Student: One aspartate stands out on this target, a negative charge on a helix with several greasy residues nearby. The target is the plasmid stabilization system protein from Pirellulaceae, and the binder is an antibody Fv. Here are the sequences.
Target: MSRYLLSHSANANLDEIAGDASNAVAILEALHNTFQVLANHPGVGTLREDLLPGIRVFSPPRPANNYVIFFYPISGGIEVAAVIHGSRDWISMFTDGFRPKKS
Starting binder, heavy chain then light chain: VH: QVQLQESGPGLVKPSETLSLTCTVSGGSILRFTDYWGWIRQPPGKGLEWIGSIDFIGSTNYNPSLKSRVTISVDTSKNQFSLKMNSMTAADTAVYYCARLTDPFLEIRPNGQNAAIDYWGQGTLVTVSS VL: QSALTQPPSVSGAPGQRVAISCTGSSANIGADYDVHWYQQLPRTAPKLLIYGNTERPSGVPDRFSGSQSGTSASLVITGLQPEDEADYFCQSWDDSLNAHVFGTGTKVTVL

Backbone model:
């Protein structure tokens, strides 16, 4: 399985990286390659039921290693729910009622 | 308000290479759902997809044209380009640059469900001696 | 031998309904690839009219509708208006050709 869906929230996160990061192309390429790996092996991520039902978390390699990927397994791949900089208090974001927008 | 503008010569001699550039304004080309493509239309005729490129540089070419076509992207200039070798009179057409995007934010290996949501205004290329 | 075949022309009076067929195969529409539709007004670039078989982009009037069944798709224009006089093209992916393919095109004439 080699397809992935972007939620609207994830797409907005990627647009922010594209506009803000000094090495945006390399970071985005690493994220894309990671999404493809996760789409083929959705069980690789860490299940975090404490955040949202069924959500999985994965840390991409360099140069994207400062970001955390949030995703759901789906038929034929994954849905990327969010891509958030690891320095953010993303645990607090989920406990404060943040929900990634699904596409 | 994404805008696409073709630039390049309108006249090409037989056997020579067409070279066109598309400049993207009003938006970034660094988007995973987007493919930057070329479509042509002979005068009074239908549309033919030539090929496309993503911002990473991965290309997808119409197999009927692949041996003659090179598409490239320059992310620093927000531009992409077409080179088509060995032009003949049959290649006379309006050439459009285009953004193909999956409207449901789905990324497939070949962008199979992508729709063309922005077109350049087109440039007529005539192949004549 | 086009992968997507459309009637060369259809016509109707103002206010009438016209339908444009897009006949494909198991390699394209029948393989569950989306059908997109484009309107090309005279001497202009095409414009996206319908995407994902049935969806209208912002700014496209609701008198335009799309559908898909089996290996075919249809574009319907209700309440036909003079400004609808244009060429219309369907588009899908074709697995046999490994390419995006466009329909043969339909000229809509408003009588």
């Amino acid at each position: 399985m080699s397809r992935y869906l972007l939620s609207h929230s994830a797409n907005a996160n990627l647009d922010e990286i594209a506009g803000d990061a000094s090495n945006a192309v390399a970071i985005l390429e690493a994220l894309h390659n990671t999404f493809q790996v996760l789409a083929n092996h959705p069980g690789v991520g860490t299940l975090r039921e404490d955040l949202l039902p069924g959500i999985r978390v994965f840390s991409p390699p360099r140069p994207a290693n400062n970001y955390v990927i949030f995703f759901y397994p789906i038929s034929g791949g994954i849905e990327v729910a969010a891509v958030i900089h690891g320095s953010r208090d993303w645990i607090s974001m989920f406990t404060d009622g943040f929900r990634p927008k699904k596409s | 308000q994404v805008q696409l503008q073709e630039s390049g010569p309108g006249l090409v001699k037989p056997s020579e290479t067409l070279s066109l550039t598309c400049t993207v304004s009003g938006g970034s080309i660094l988007r995973f759902t987007d493919y930057w493509g070329w479509i042509r239309q002979p005068p009074g005729k239908g549309l033919e997809w030539i090929g496309s490129i993503d911002f990473i540089g991965s290309t997808n070419y119409n197999p009927s044209l692949k041996s003659r076509v090179t598409i490239s992207v320059d992310t620093s200039k927000n531009q992409f380009s077409l080179k088509m070798n060995s032009m003949t009179a049959a290649d006379t057409a309006v050439y459009y640059c285009a953004r193909l995007t999956d409207p449901f934010l789905e990324i497939r290996p070949n962008g199979q469900n992508a729709a063309i949501d922005y077109w350049g205004q087109g440039t007529l290329v005539t192949v004549s001696s | 031998q086009s992968a997507l075949t459309q009637p060369p022309s259809v016509s109707g009076a103002p206010g009438q309904r016209v339908a444009i067929s897009c006949t494909g195969s198991s390699a394209n529409i029948g393989a569950d690839y989306d059908v997109h539709w484009y309107q090309q007004l005279p001497r202009t670039a095409p414009k996206l009219l319908i995407y994902g078989n049935t969806e209208r982009p912002s700014g496209v009037p609701d008198r335009f509708s799309g559908s898909q069944s089996g290996t075919s798709a249809s574009l319907v224009i209700t309440g036909l208006q003079p400004e609808d006089e244009a060429d219309y093209f369907c588009q899908s992916w074709d697995d046999s050709l490994n390419a995006h393919v466009f329909g043969t095109g339909t000229k809509v004439t408003v009588l």
Which residue is that aspartate, and what meets it?

Tutor: It is Asp15, and H:Arg31 in CDR-H1 forms a salt bridge with it. Numbers simply count along each chain, H: and L: mark the binder's heavy and light chains, and residues without a prefix belong to the target. No measured affinities stand behind any of this; structures and outcomes alike are computed.

Student: What else does the starting design touch?

Tutor: Only the heavy chain has listed contacts. In CDR-H1, H:Leu30 packs on Ala18 and Val25, while H:Phe32 sits among Tyr4, Leu14, Leu28, His32 and Phe35. In CDR-H2, H:Phe55 meets Leu28, and H:Ile56 meets Glu29 and His32. CDR-H3 runs along a target strand: the backbones of H:Leu105 and H:Ile107 hydrogen-bond with those of Leu6 and Tyr4, and H:Glu106 pairs with Arg3. This design is the first incumbent.

Student: Take the variant with H:T33I and H:F104Y. One change is in CDR-H1, the other in CDR-H3. How does it fare?

Tutor: Its predicted affinity is lower, so the incumbent stays. H:Thr33 only grazes Leu6; isoleucine grazes Leu6 and Asn11. Position 104 has a marginal contact with Leu5 before and after. The one listed loss is elsewhere: H:Ile107 no longer packs on Leu6. That may contribute, but the contacts don't show which change is responsible.

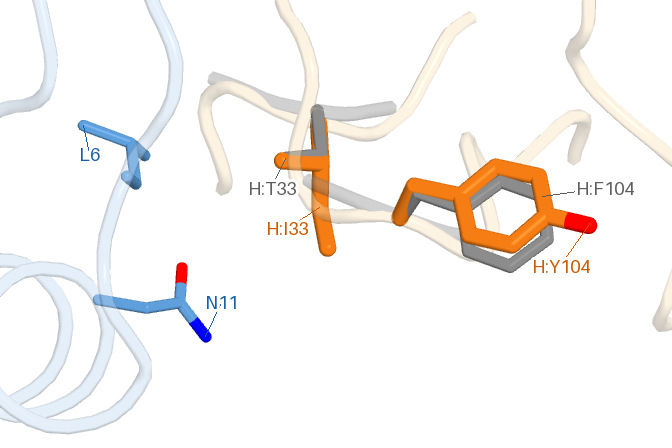
H:T33I and H:F104Y, with the old side chains in gray, the new ones in orange and target residues Leu6 and Asn11 in blue. Only one of the repeated predictions is pictured each time, with dashes for its possible hydrogen bonds; the text goes by what most predictions agree on, which may be fewer bonds.

Student: Next, H:F32I, H:E106Q and H:P109Q, again on the starting design.

Tutor: This variant underperforms the incumbent in silico by a wide margin, and the start remains in place. H:Phe32 fills a largely hydrophobic pocket, H:Glu106 pairs with Arg3, and H:Pro109 lies at the edge, near Ser2. The model finds no reliable placement for the variant, so its new contacts are unknown. One plausible factor is that glutamine has no charge to offer Arg3, though three changes came together.

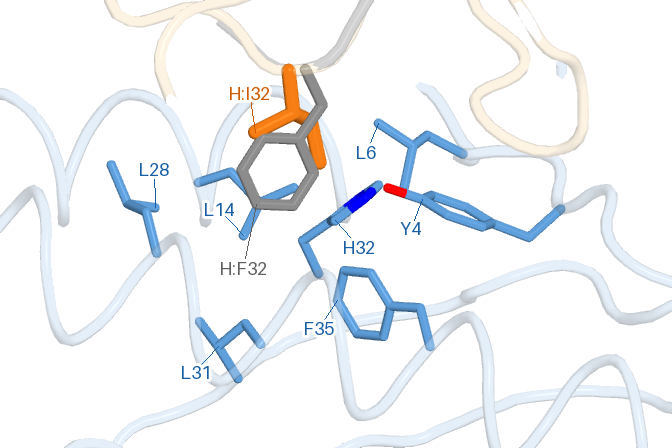
H:F32I laid onto the earlier design's pose, near target residues Tyr4, Leu14, Leu28, His32 and Phe35.

Student: What about H:F32A, H:L105H, H:E106I and H:R108Y together?

Tutor: The predicted effect is strongly negative, and the incumbent is unchanged. Before the changes, H:Leu105 packs on Leu6, His8 and Asn11, H:Glu106 pairs with Arg3, and H:Arg108 lies close to Arg3 without much contact. The variant's pose can't be trusted. Alanine is far smaller than phenylalanine, so it probably leaves the pocket around Leu14 and Phe35 underfilled. The other three changes may matter as much.

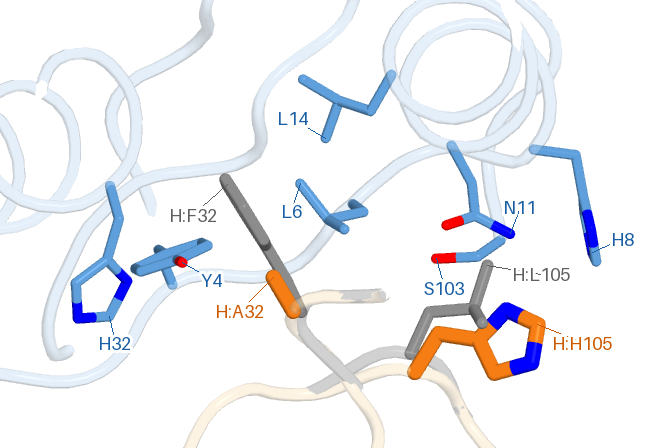
H:L105H and H:F32A laid onto the earlier design's pose, with target residues Tyr4, Leu6, His8, Asn11 and Leu14 among those drawn.

Student: Now H:F32M, H:T33I, H:G57Q and H:A115V, still on the starting design.

Tutor: Predicted affinity rises, and this variant becomes the incumbent. H:Met32 keeps Leu14, Leu28, His32 and Phe35, gives up Tyr4 and adds Leu31. H:Ile33 still only skims Leu6, while positions 57 and 115 have no steady target contact before or after. Methionine is hydrophobic and flexible, which probably suits this pocket, but the gain belongs to the set of four. H:T33I was also in the first variant, so its effect seems to depend on its companions.

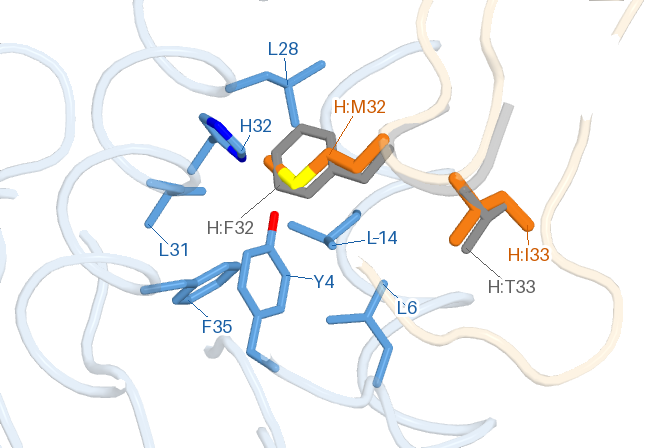
H:F32M and H:T33I beside target residues Tyr4, Leu6, Leu14, Leu28, Leu31, His32 and Phe35.

Student: From that new incumbent, try H:F104Y, H:A114L and L:H100Y.

Tutor: This variant outperforms the incumbent in silico and replaces it. None of the changed residues explains why: position 104 stays at the fringe of Leu5, and H:114 and L:100 have no steady target contact. The differences are in CDR-H1, where H:Leu30 now packs on Leu28 and the H:Arg31 salt bridge with Asp15 appears, having been absent from the previous incumbent's model. An indirect effect is possible, but the contacts can't establish it.

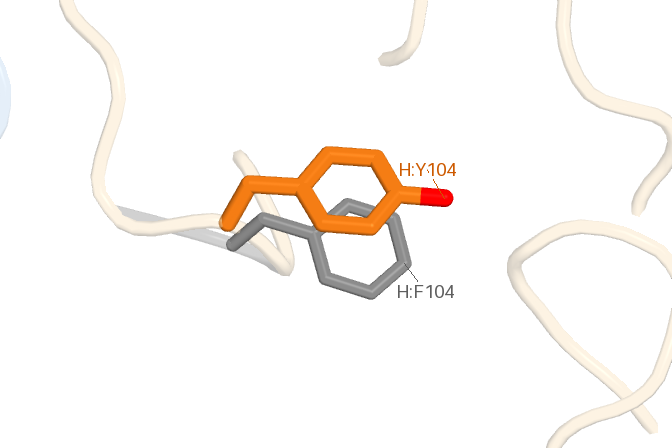
H:F104Y, with no target residue close enough to be drawn.

Student: Then H:F55M and H:L105W.

Tutor: This one is expected to reduce affinity greatly, so the incumbent holds. H:Phe55 packs on Leu28, and H:Leu105 packs on Leu6 and His8 while its backbone bonds to Leu6. With the changes, no dependable pose emerges. Tryptophan is much bulkier than leucine and may not fit in that space, but H:F55M could also contribute.

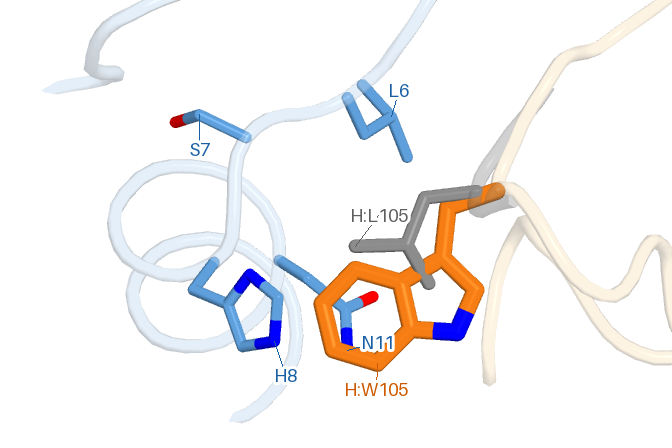
H:L105W near target residues Leu6, Ser7, His8 and Asn11.

Student: How about H:L30A, H:F55Y, H:E106F and H:R108S?

Tutor: Predicted affinity falls sharply, and the incumbent stays. The old residues contact different parts of the site: H:Leu30 packs on Val25 and Leu28, H:Phe55 on Leu28, H:Glu106 on Arg3 and Leu5, and H:Arg108 on Arg3. The new arrangement is unresolved. Phenylalanine at 106 can't replace the charge that pairs with Arg3, which is a likely cost, though not one that can be separated from the rest.

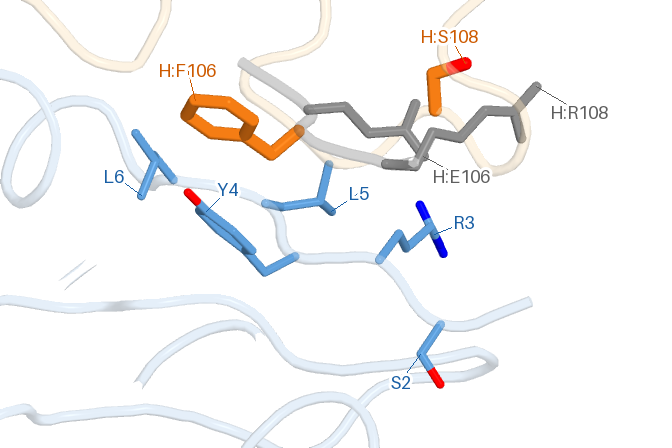
H:E106F and H:R108S laid onto the earlier design's pose, near target residues Ser2, Arg3, Tyr4, Leu5 and Leu6.

Student: And H:R31E, H:Y104H, H:L105N and H:I107V?

Tutor: In silico it falls far short of the incumbent, which is kept. H:Arg31 holds Asp15, H:Leu105 and H:Ile107 line the strand at Leu6 and Tyr4, and H:Tyr104 only brushes Leu5. No trustworthy contacts can be read from the variant. The clearest suspect is H:R31E, since glutamate would bring a negative charge towards the negative Asp15. Four changes at once leave that unproven.

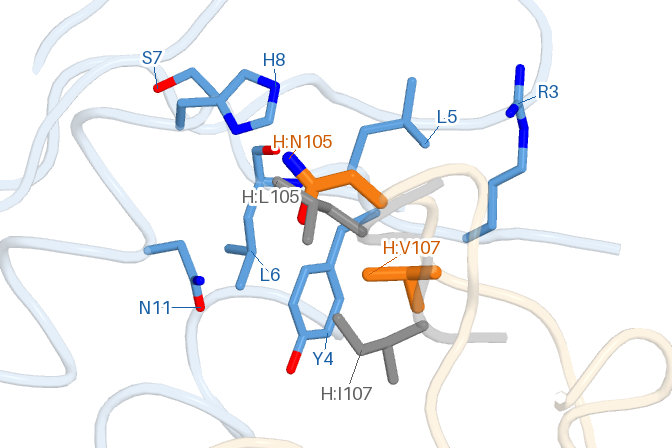
H:I107V and H:L105N laid onto the earlier design's pose, near target residues Tyr4, Leu5, Leu6, His8 and Asn11.

Student: Consider H:S28M, H:L30Y, H:I56L and H:I107L, which mostly exchange one hydrophobic residue for another.

Tutor: The predicted effect is negative, and large; the incumbent doesn't change. H:Ser28 makes only a slight contact with Ala18, H:Leu30 packs on Val25 and Leu28, H:Ile56 on Glu29 and His32, and H:Ile107 on Tyr4 and Leu6. The model can't place the variant with confidence. Tyrosine at 30 is larger and more polar than leucine, which may suit Val25 and Leu28 poorly. The contacts don't single out a culprit.

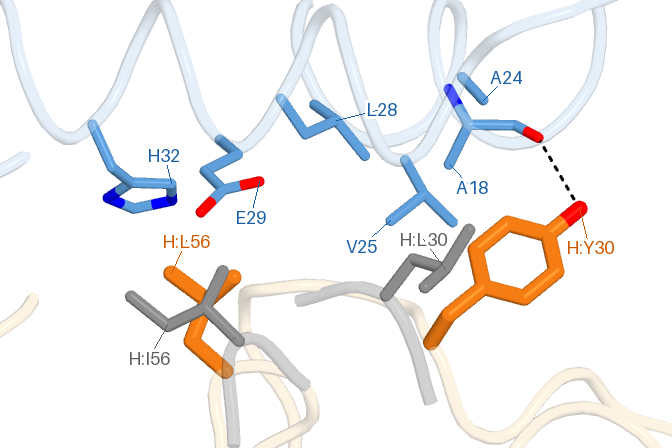
H:L30Y and H:I56L near target residues Ala18, Ala24, Val25, Leu28, Glu29 and His32.

Student: Next come H:M32W, H:I56A, H:I107S and H:R108P.

Tutor: It is expected to reduce affinity by a large amount, and the incumbent remains. H:Met32 packs on Leu14, Leu28, Leu31, His32 and Phe35; H:Ile56 meets Glu29 and His32; H:Ile107 meets Tyr4 and Leu6; H:Arg108 lies against Arg3. What replaces those contacts is unclear. Alanine and serine are both smaller than isoleucine, so lost packing at 56 and 107 is a reasonable inference, with the other changes still in play.

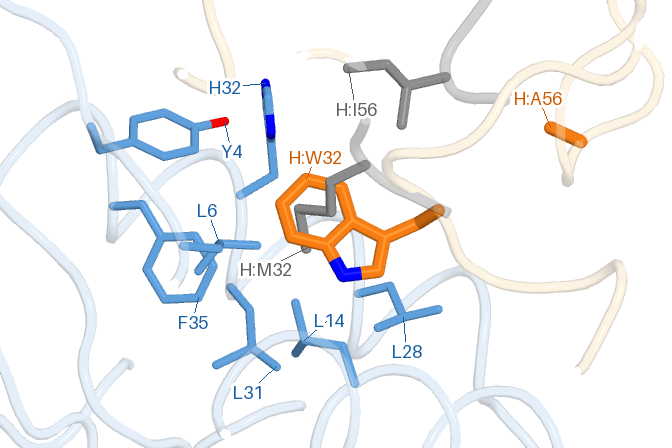
H:M32W and H:I56A near target residues Tyr4, Leu14, Leu28, Leu31, His32 and Phe35.

Student: What of H:L30F, H:R31K and H:E106D? Both charges keep their sign.

Tutor: Even so, predicted affinity is far lower, and the incumbent stays. H:Arg31 pairs with Asp15 and H:Glu106 with Arg3, while H:Leu30 packs on Val25 and Leu28. The variant has no settled pose, so we can't tell whether either salt bridge survives. Aspartate is shorter than glutamate and may reach Arg3 less well. At the least, matching charge didn't rescue this combination.

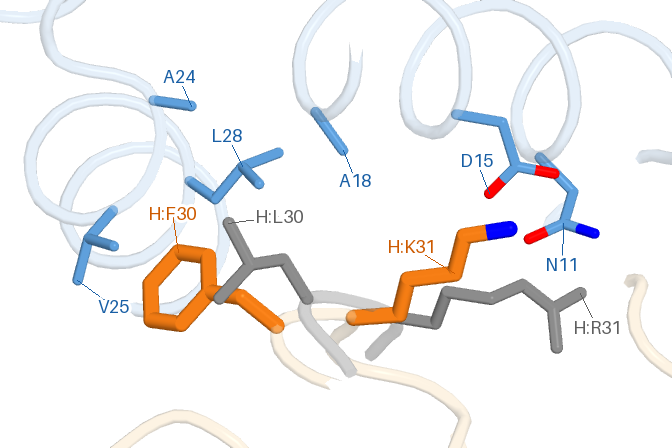
H:L30F and H:R31K laid onto the earlier design's pose, near target residues Asp15, Ala18, Val25 and Leu28.

Student: Now H:I107Y with L:Y33N.

Tutor: It is expected to enhance affinity, and it becomes the new incumbent. H:Tyr107 keeps the backbone hydrogen bond with Tyr4 and the packing on it, but exchanges Leu6 for His32. L:33 has no steady target contact in either form. Elsewhere, H:Met32 gains Tyr4 and loses Leu31, H:Ile33 now packs on Leu6, H:Phe55 adds Glu29, and H:Arg108 leaves Arg3. The larger, aromatic tyrosine probably helps by engaging His32, although L:Y33N came with it.

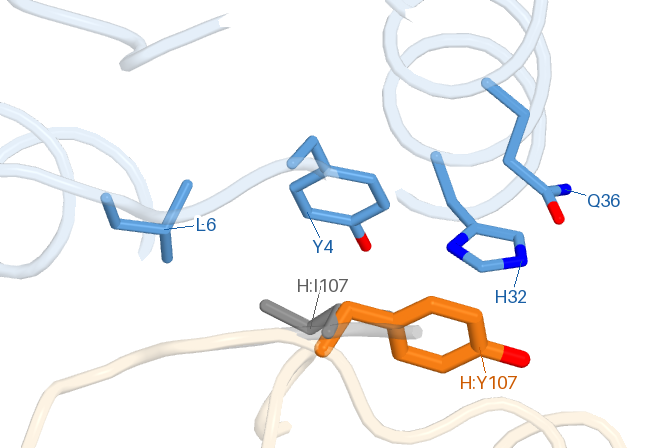
H:I107Y near target residues Tyr4, Leu6, His32 and Gln36.

Student: On this incumbent, H:F55Y and H:Y107H.

Tutor: This variant underperforms badly in silico, so the incumbent is retained. H:Phe55 packs on Leu28 and Glu29, and H:Tyr107 on Tyr4 and His32. The variant's own contacts can't be read reliably. Histidine is smaller than tyrosine and may cover Tyr4 and His32 less fully, but H:F55Y could share the blame.

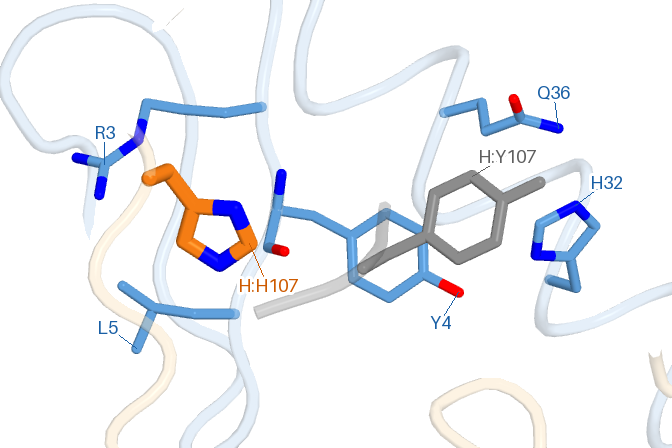
H:Y107H laid onto the earlier design's pose, near target residues Arg3, Tyr4, Leu5, His32 and Gln36.

Student: Then H:Y104F, H:L105F and H:Y107D.

Tutor: Predicted affinity drops steeply, and nothing is carried forward. H:Tyr104 has only light contact with Leu5 and Leu6, H:Leu105 packs on Leu6, His8 and Asn11, and H:Tyr107 packs on Tyr4 and His32. No firm pose replaces them. Aspartate at 107 is small, charged and not aromatic, so it likely loses the packing that tyrosine provides; the bulkier phenylalanine at 105 may add to the problem.

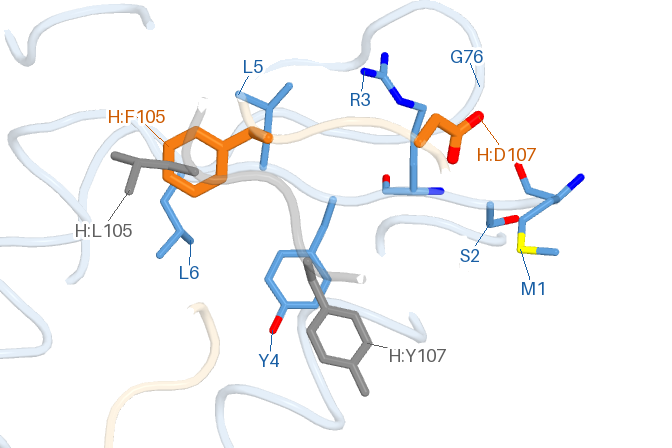
H:L105F and H:Y107D laid onto the earlier design's pose, with target residues Arg3, Tyr4, Leu5 and Leu6 among those drawn.

Student: How does H:R31D with H:Y104M do?

Tutor: The predicted effect is again heavily negative, and the incumbent keeps its place. H:Arg31 has its salt bridge with Asp15, while H:Tyr104 is peripheral, near Leu5 and Leu6. The variant can't be placed with confidence. Aspartate facing Asp15 would set like charges against each other, probably the larger problem of the two, though the changes weren't separated.

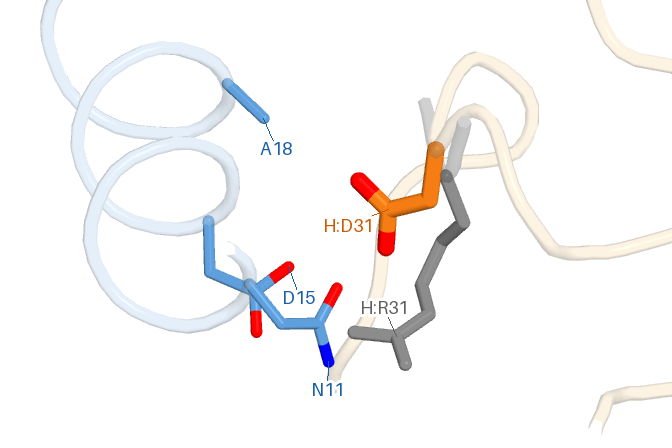
H:R31D laid onto the earlier design's pose, near target residues Asn11, Asp15 and Ala18.

Student: And H:L30I with H:R31M?

Tutor: Its predicted affinity is much lower than the incumbent's, which stands. H:Leu30 packs on Ala18, Val25 and Leu28, beside the H:Arg31 salt bridge. The new contacts remain uncertain. Methionine has no charge, so it can't form that salt bridge with Asp15. Isoleucine is close to leucine in size and polarity, so its share is harder to judge.

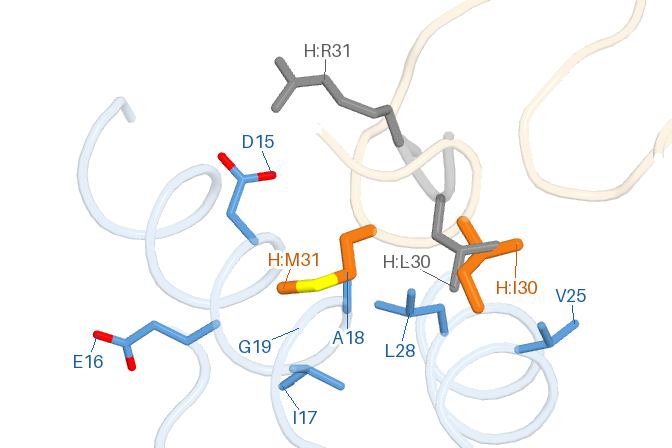
H:R31M and H:L30I laid onto the earlier design's pose, with target residues Asp15, Ala18, Val25 and Leu28 among those drawn.

Student: Which design is best overall?

Tutor: The one that brought in H:I107Y and L:Y33N, on top of the two earlier sets carried forward. Its predicted affinity is far higher than the start's.
Final binder, heavy chain then light chain: VH: QVQLQESGPGLVKPSETLSLTCTVSGGSILRMIDYWGWIRQPPGKGLEWIGSIDFIQSTNYNPSLKSRVTISVDTSKNQFSLKMNSMTAADTAVYYCARLTDPYLEYRPNGQNLVIDYWGQGTLVTVSS VL: QSALTQPPSVSGAPGQRVAISCTGSSANIGADNDVHWYQQLPRTAPKLLIYGNTERPSGVPDRFSGSQSGTSASLVITGLQPEDEADYFCQSWDDSLNAYVFGTGTKVTVL

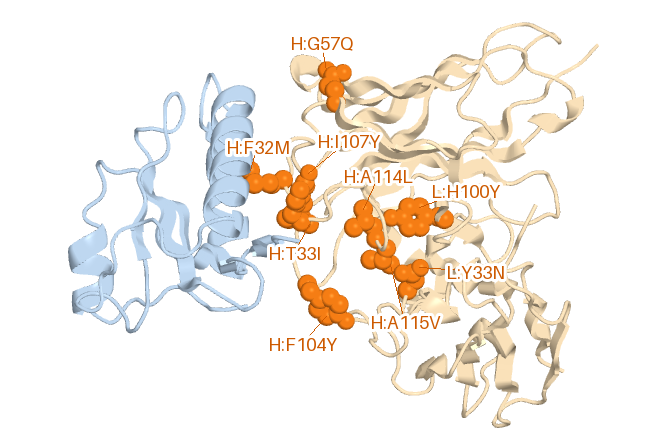
The whole final complex, with the target in pale blue, the binder in pale orange and the side chains that differ from the start as orange spheres.

Student: So what does this target want from a binder?

Tutor: The predictions favor a heavy chain that combines two charge pairs with close hydrophobic packing. Keep arginine at H:31 for Asp15 and glutamate at H:106 for Arg3; every variant that altered either did far worse, even when the charge was kept. Keep leucine at H:30 for Ala18, Val25 and Leu28, and at H:105 for Leu6, His8 and Asn11.

At H:32, flexible, hydrophobic methionine is favored among Tyr4, Leu14, Leu28, His32 and Phe35. At H:107, aromatic tyrosine is favored against Tyr4 and His32. Phenylalanine at H:55 and isoleucine at H:56 are best left alone.

Avoid reversing the charge at H:31, removing it at H:106, or putting small or polar replacements in the packed positions. Hold these lessons with some doubt, because every variant combined changes and none isolates a single position. H:T33I and H:F104Y show why that matters: together they scored worse on the start, yet each was later part of a set that was predicted to improve the design.